Biochemist: The binder covers a patch of strands, with neighbouring loops and helices, on an HTH MarR-type domain-containing protein from the Terrabacteria group.

The target sequence is: MSTIVSGVSTLHGALRAAERCWLRHLDAALCARQLSADQWAMLSNLSDDSGITMTDLATRAQLPPSSATRHADFLADRGLIFRIAAAEDRRRILIGLSDLGVALVHSVRAEESRMEEELRKRIGAERHADLLRLLEQVVEAPALG

The starting 66-residue minibinder is: SPITEEEAIELIVGFLIRKGLLDENSPDYEKDVQTVVSSIRSFLSKLSPEQRQRSMERLARLAKRD

Predicted structure:
């Protein structure tokens, strides 16, 4: 354990360090595609065949409404999403992925799969599977969740 | 067979009513429907014929999910 991250000795600290490491690699893939992490959070919560309201999307992406609106403007300007306004005030907006948005989401998910495969090679498939199983048990523990 | 623009719009209006985003009983209902129609047409008008057809098919699938 002394060789992974300086000073990490608790599960909470290890999880935080591992997530930041993963996000650093993902962020490089997003940067290559001119996407911020918040924009990816919005795109990844949209599906190929369904739309959701702007309010639901902001909640799922864990973004303040004003931030979600700015990111939606950017994504629409790039042709990655469509927006259907249900009233003039534009608060009741349905959002979904365009064809270009679907392709972009799929390309990032392919990169995530490649990153997962590289991790599996590095620590071994059995240890990787064990790690995931143990983390599921932590999440399901009565005291935690 | 290929979905028409009118068919896609009709499906989306029905979907929005079911989601509670349009209210058939509102005094603003016709105005709000016109806003929806205008929004869809504006989006579609920026697309090539192929993109437009695929987008209408995606909207139709969206309308069938709920």
């Amino acid at each position: 354990m002394s060789t992974i991250v300086s000073g990490v000795s608790t599960l909470h600290g290890a999880l935080r360090a591992a997530e930041r490491c993963w996000l650093r690699h993902l962020d490089a893939a997003l940067c290559a595609r001119q996407l911020s992490a918040d924009q990816w959070a919005m795109l990844s919560n949209l599906s190929d065949d369904s739309g959701i309201t702007m309010t639901d999307l902001a909640t799922r992406a864990q973004l303040p409404p004003s931030s979600a609106t700015r990111h939606a403007d950017f994504l629409a300007d790039r042709g990655l999403i469509f927006r259907i306004a249900a009233a003039e005030d534009r608060r009741r907006i349905l959002i979904g992925l365009s064809d270009l948005g679907v392709a972009l989401v799929h390309s990032v998910r392919a990169e995530e799969s490649r990153m997962e495969e590289e991790l599996r090679k590095r620590i071994g498939a059995e240890r990787h599977a064990d790690l995931l199983r143990l983390l599921e048990q932590v999440v399901e523990a009565p005291a935690l969740g | 067979s290929p979905i028409t623009e009118e068919e896609a719009i009709e499906l989306i209006v029905g979907f929005l009513i079911r989601k509670g985003l349009l209210d058939e009983n509102s005094p603003d209902y016709e105005k709000d429907v016109q806003t929806v129609v205008s929004s869809i047409r504006s989006f579609l008008s920026k697309l090539s014929p192929e993109q437009r057809q695929r987008s209408m098919e995606r909207l139709a699938r969206l309308a069938k999910r709920d």

Structural biologist: That patch offers nonpolar side chains and exposed backbone, with charged residues around its rim. All structures and outcomes here are model predictions, untested by experiment.

Biochemist: Does changing the binder's S to R at position 39 favour or disfavour binding?

Structural biologist: It is predicted to disfavour binding. S39, in binder helix 2, lies against target I84 and hydrogen-bonds to the backbone of target R83 and A85. With arginine, the binder has no reliable placement, perhaps because the space is too tight. The starting design remains the parent, the best so far.

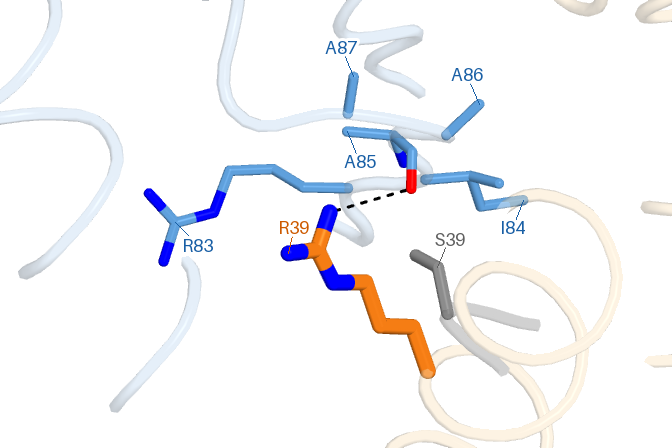
S to R at position 39 near target R83, I84 and A85, with the old side chain gray, the new one orange and target residues blue. Here and below, any dashes link polar atoms that lie close in one sampled model; the discussion ignores those that don't recur across predictions.

Biochemist: Are F to I at position 15 and L to T at position 16 likely to make the binder stickier?

Structural biologist: No, predicted binding is about unchanged, so the parent stays. Both helix 1 positions largely withdraw from target L94, but binder L21 now meets that residue and may compensate.

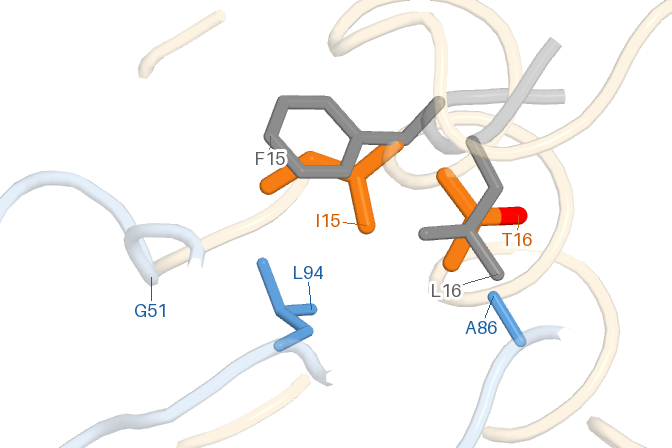
F to I at position 15 and L to T at position 16, near target L94.

Biochemist: What's the binding outcome of T to Y at position 35?

Structural biologist: No meaningful shift is predicted. This helix 2 position trades packing against target A85 and A87 for contact with target E88, apparently an even exchange. The parent keeps threonine.

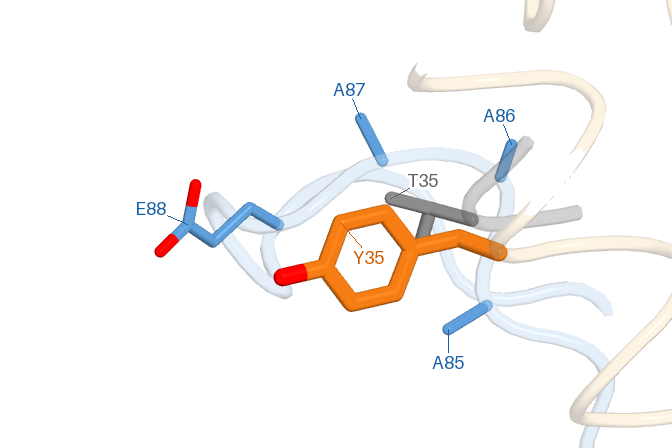
T to Y at position 35, beside target A85, A87 and E88.

Biochemist: Would D to M at position 32 compromise the binder's hold?

Structural biologist: Unlikely; the modelled hold stays about the same. Helix 2 gives up a salt bridge to target R92, while methionine finds target A86, possibly offsetting the loss. The mutation is not kept.

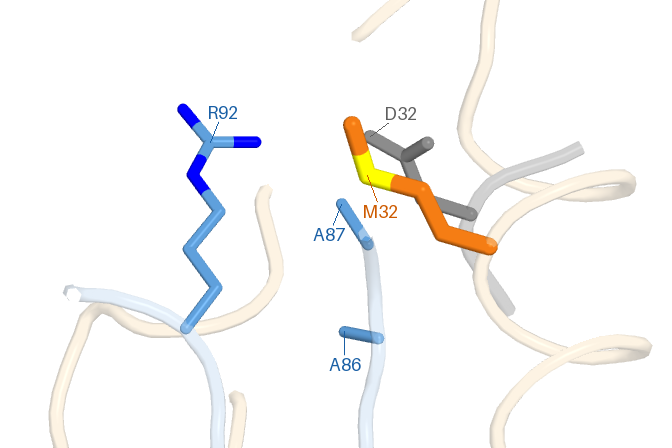
D to M at position 32, near target A86 and R92.

Biochemist: True or false: L to F at position 16 strengthens binding.

Structural biologist: True, predicted binding improves greatly. Leucine contacts only target L94, whereas phenylalanine spans target I84, A86 and L94. The larger ring plausibly fills this nonpolar patch better. Binder V36 also gains a backbone hydrogen bond with target A85, although binder L21 loses some packing. This candidate becomes the parent.

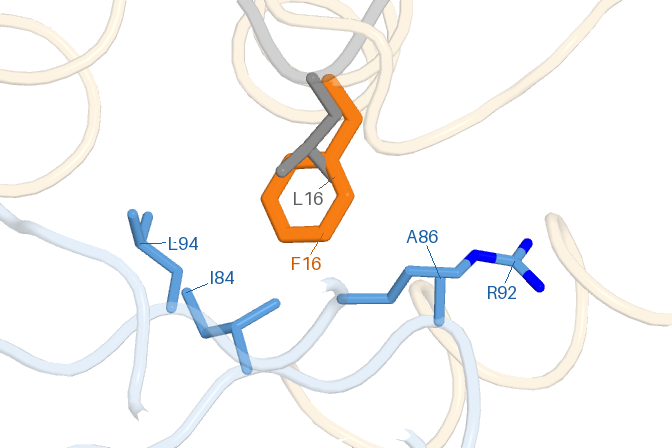
L to F at position 16, with target I84, A86 and L94.

Biochemist: Do R to H at position 58 and R to Y at position 65 favour binding?

Structural biologist: They are predicted to disfavour it, and the parent stays. In helix 3, H58 still hydrogen-bonds to target backbone but lacks arginine's salt bridges to target D49 and D99. Binder R61 loses its bridge too, while loop position 65 contacts target D49 either way. Removing positive charge probably suits this acidic rim poorly.

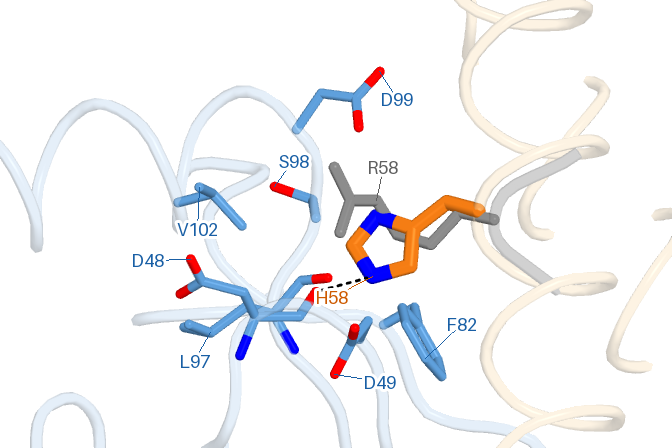
R to H at position 58, near target D48, D49 and D99.

Biochemist: Are I to M at position 12 and T to R at position 35 likely to make the binder stickier?

Structural biologist: Yes, it is expected to be stickier, and both mutations enter the parent. In helix 1, I12 only grazes target I84, and M12 also brushes target L94. R35 extends threonine's contact with target A86 to target A87. Longer reach may help, but other contacts disappear, and neither mutation can take the credit alone.

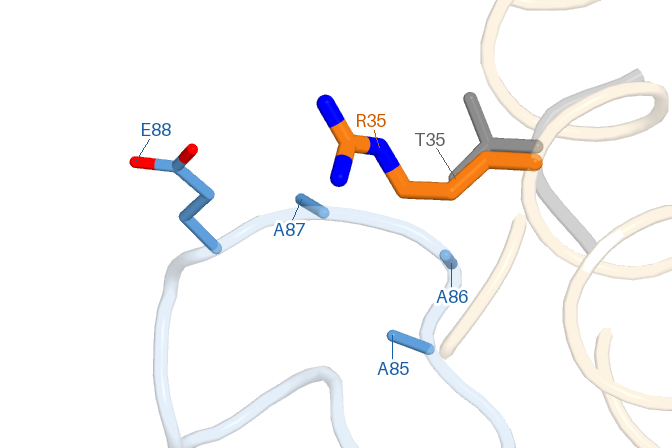
T to R at position 35, beside target A86 and A87.

Biochemist: What comes of R to F at position 35 with F to S at position 43?

Structural biologist: A reduction in predicted binding, so neither is kept. Position 35 retains target A86 but loses A87. Position 43, also in helix 2, retains target F82 but loses S98. Small, polar serine is probably a poor substitute for a ring there, though either mutation could be responsible.

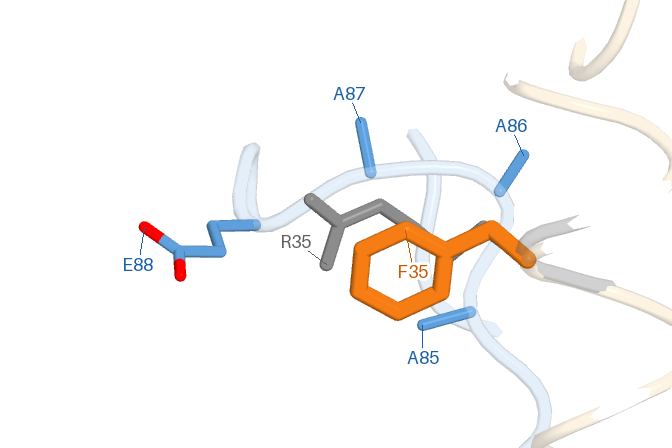
R to F at position 35, near target A86 and A87.

Biochemist: Would R to F at position 35 with S to Q at position 39 compromise the hold?

Structural biologist: Yes, the predicted hold weakens, and the parent stands. Position 35 shifts from target A86 and A87 to A87 and E88. Q39 keeps serine's hydrogen bond to target A85, but binder V36 loses its own, and binder D32 loses its salt bridge. The new side chains may unseat helix 2.

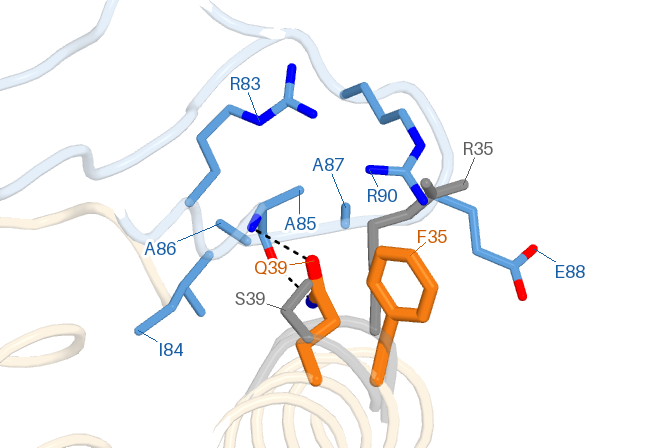
R to F at position 35 and S to Q at position 39, along target I84 through E88.

Biochemist: True or false: R to Y at position 58 strengthens binding.

Structural biologist: False; computed binding gets weaker. Tyrosine rests against target F82 but gives up the salt bridge to target D99 and the hydrogen bond to target D48's backbone. Aromatic packing seemingly cannot replace those polar links, so arginine stays.

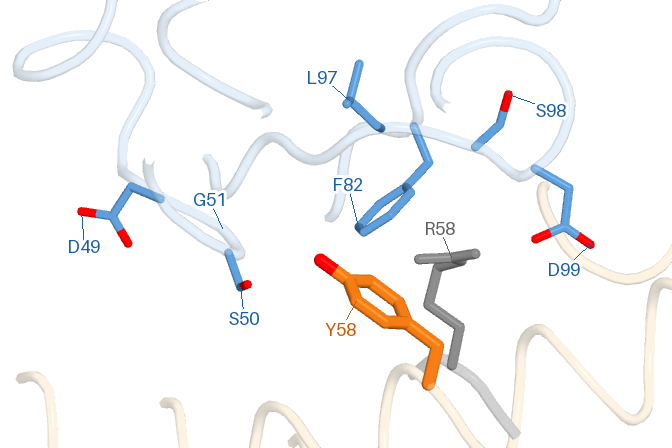
R to Y at position 58, with target F82 and D99.

Biochemist: Do K to L at position 46 and L to F at position 47 favour or disfavour binding?

Structural biologist: They favour it in the prediction, making this candidate the parent. Neither original residue, where helix 2 gives way to a loop, contacts the target consistently. Now F47 settles against target G79 and L100, while L46 skims target A76, D77 and G79. The pair probably extends the nonpolar interface, though their contributions are not separated.

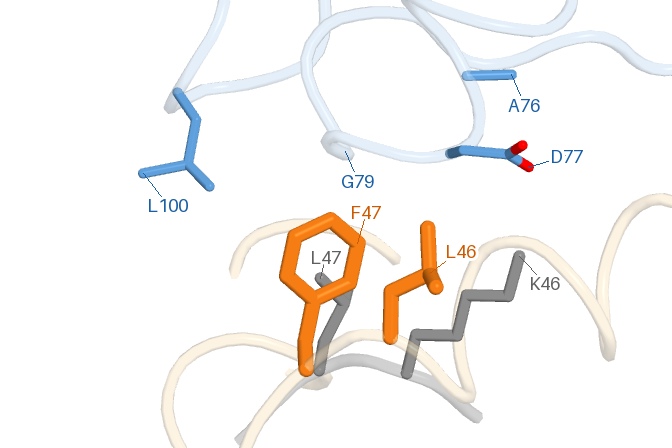
K to L at position 46 and L to F at position 47, near target A76, D77, G79 and L100.

Biochemist: Is F to P at position 16 likely to make the binder stickier?

Structural biologist: No, it is predicted to be far less sticky, so phenylalanine stays. Proline keeps target I84 but loses A86 and L94, and binder S39 and I40 stop packing against target I84. Lacking a backbone amide hydrogen, proline may also distort helix 1.

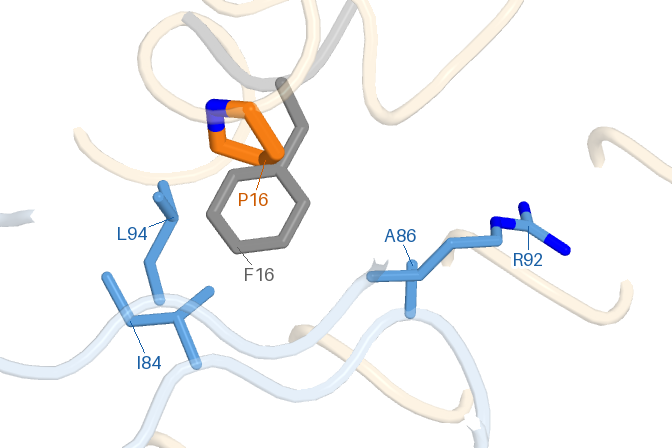
F to P at position 16, beside target I84, A86 and L94.

Biochemist: What's the outcome of L to N at position 21 with R to G at position 58?

Structural biologist: A large reduction in predicted binding, and the parent stays. Its loop residue L21 makes a backbone hydrogen bond to target R92, and its R58 links to target D48, L97 and D99. The candidate cannot be placed reliably, so its contacts offer no explanation. Glycine removes arginine's side chain and may loosen helix 3.

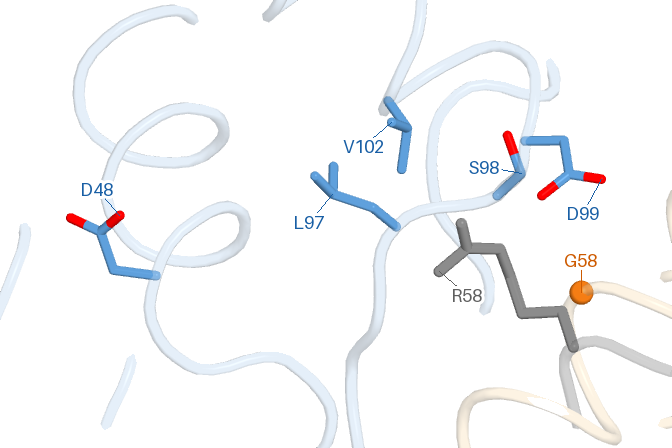
R to G at position 58, near target D48, L97 and D99.

Biochemist: Would D to W at position 32 with L to V at position 59 compromise the hold?

Structural biologist: Yes, severely in the prediction, so neither is kept. In the parent, D32 pairs with target R92, and L59 in helix 3 lies against target F82 and I84. No trustworthy arrangement emerges for the candidate. Tryptophan's bulk, valine's shorter reach or both could be responsible.

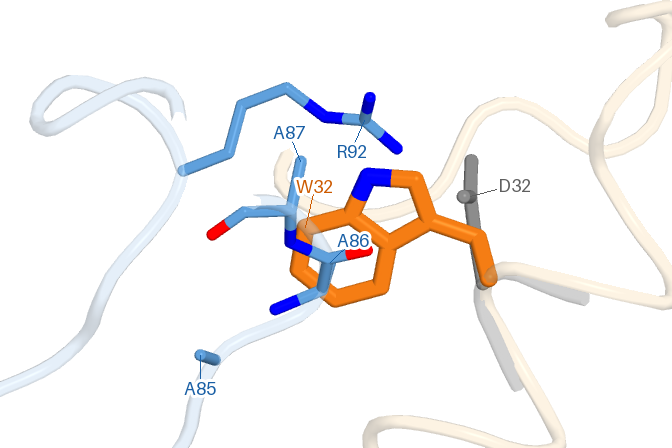
D to W at position 32, laid onto the parent's pose near target A86 and R92.

Biochemist: True or false: D to Y at position 32 with L to Q at position 62 strengthens binding.

Structural biologist: False; predicted binding is essentially unchanged, and the parent stands. Y32 swaps the salt bridge for packing against target A86. In helix 3, Q62 keeps leucine's contacts with target S50 and F82, adding target L94 and a hydrogen bond to target G51's backbone. These additions bring no evident net gain.

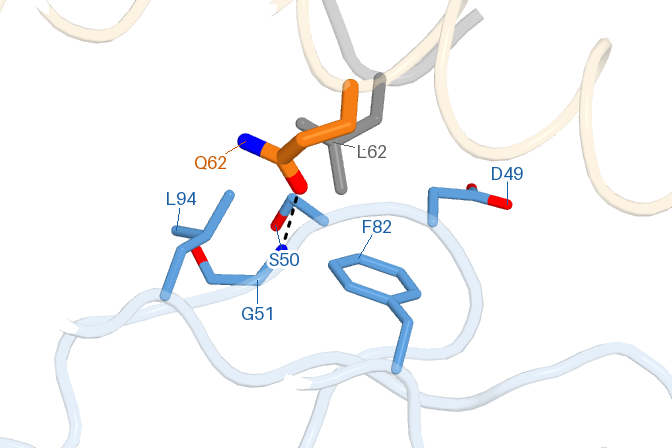
L to Q at position 62, with target S50, G51, F82 and L94.

Biochemist: Do L to N at position 46 and L to V at position 59 favour binding?

Structural biologist: They are expected to disfavour it, so the parent stays. N46 loses leucine's light contacts, V59 no longer reaches target F82 and I84, and binder F47 leaves target G79 and L100. Lost packing probably explains the decline, but neither mutation is isolated.

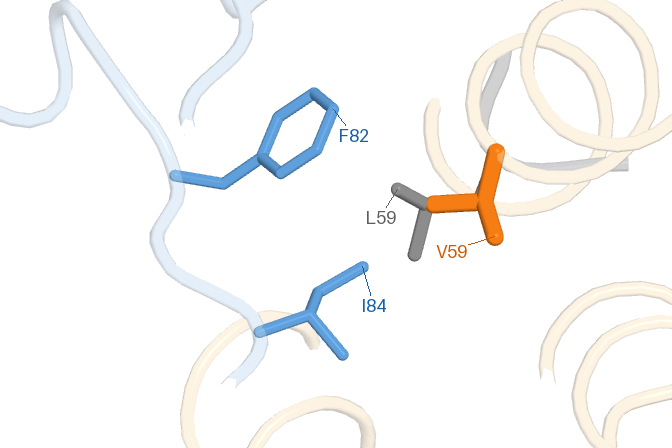
L to V at position 59, beside target F82 and I84.

Biochemist: Which candidate is best overall?

Structural biologist: The current parent, with a confidently modelled interface and far better predicted binding than the start. It carries I to M at position 12, L to F at 16, T to R at 35, K to L at 46 and L to F at 47.

Its sequence is: SPITEEEAIELMVGFFIRKGLLDENSPDYEKDVQRVVSSIRSFLSLFSPEQRQRSMERLARLAKRD

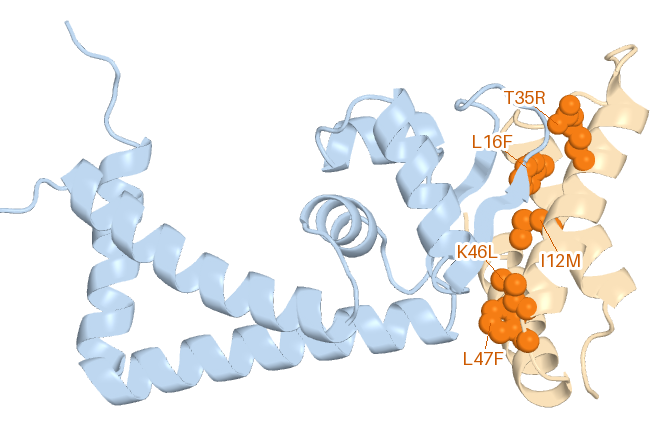
The final complex, with the target pale blue, the binder pale orange and side chains that differ from the start as orange spheres.

Biochemist: What does this target want from a binder?

Structural biologist: The predictions favour broad nonpolar cover of target F82, I84, A86 and L94. Binder F16 is the clearest case, with F43 and L59 packing alongside. The binder pairs M12 with R35 and L46 with F47 also help. At the acidic rim, the predictions favour arginine at binder position 58, reaching target D99 and nearby backbone. Against the target strand, they favour small serine at binder position 39.

Binder position 32 can do without its salt bridge, and 62 appears to accept glutamine. The predictions argue against proline at 16, arginine at 39 and tyrosine at 58. From paired mutations only, they also caution against phenylalanine at 35 and smaller side chains at 43 or 59.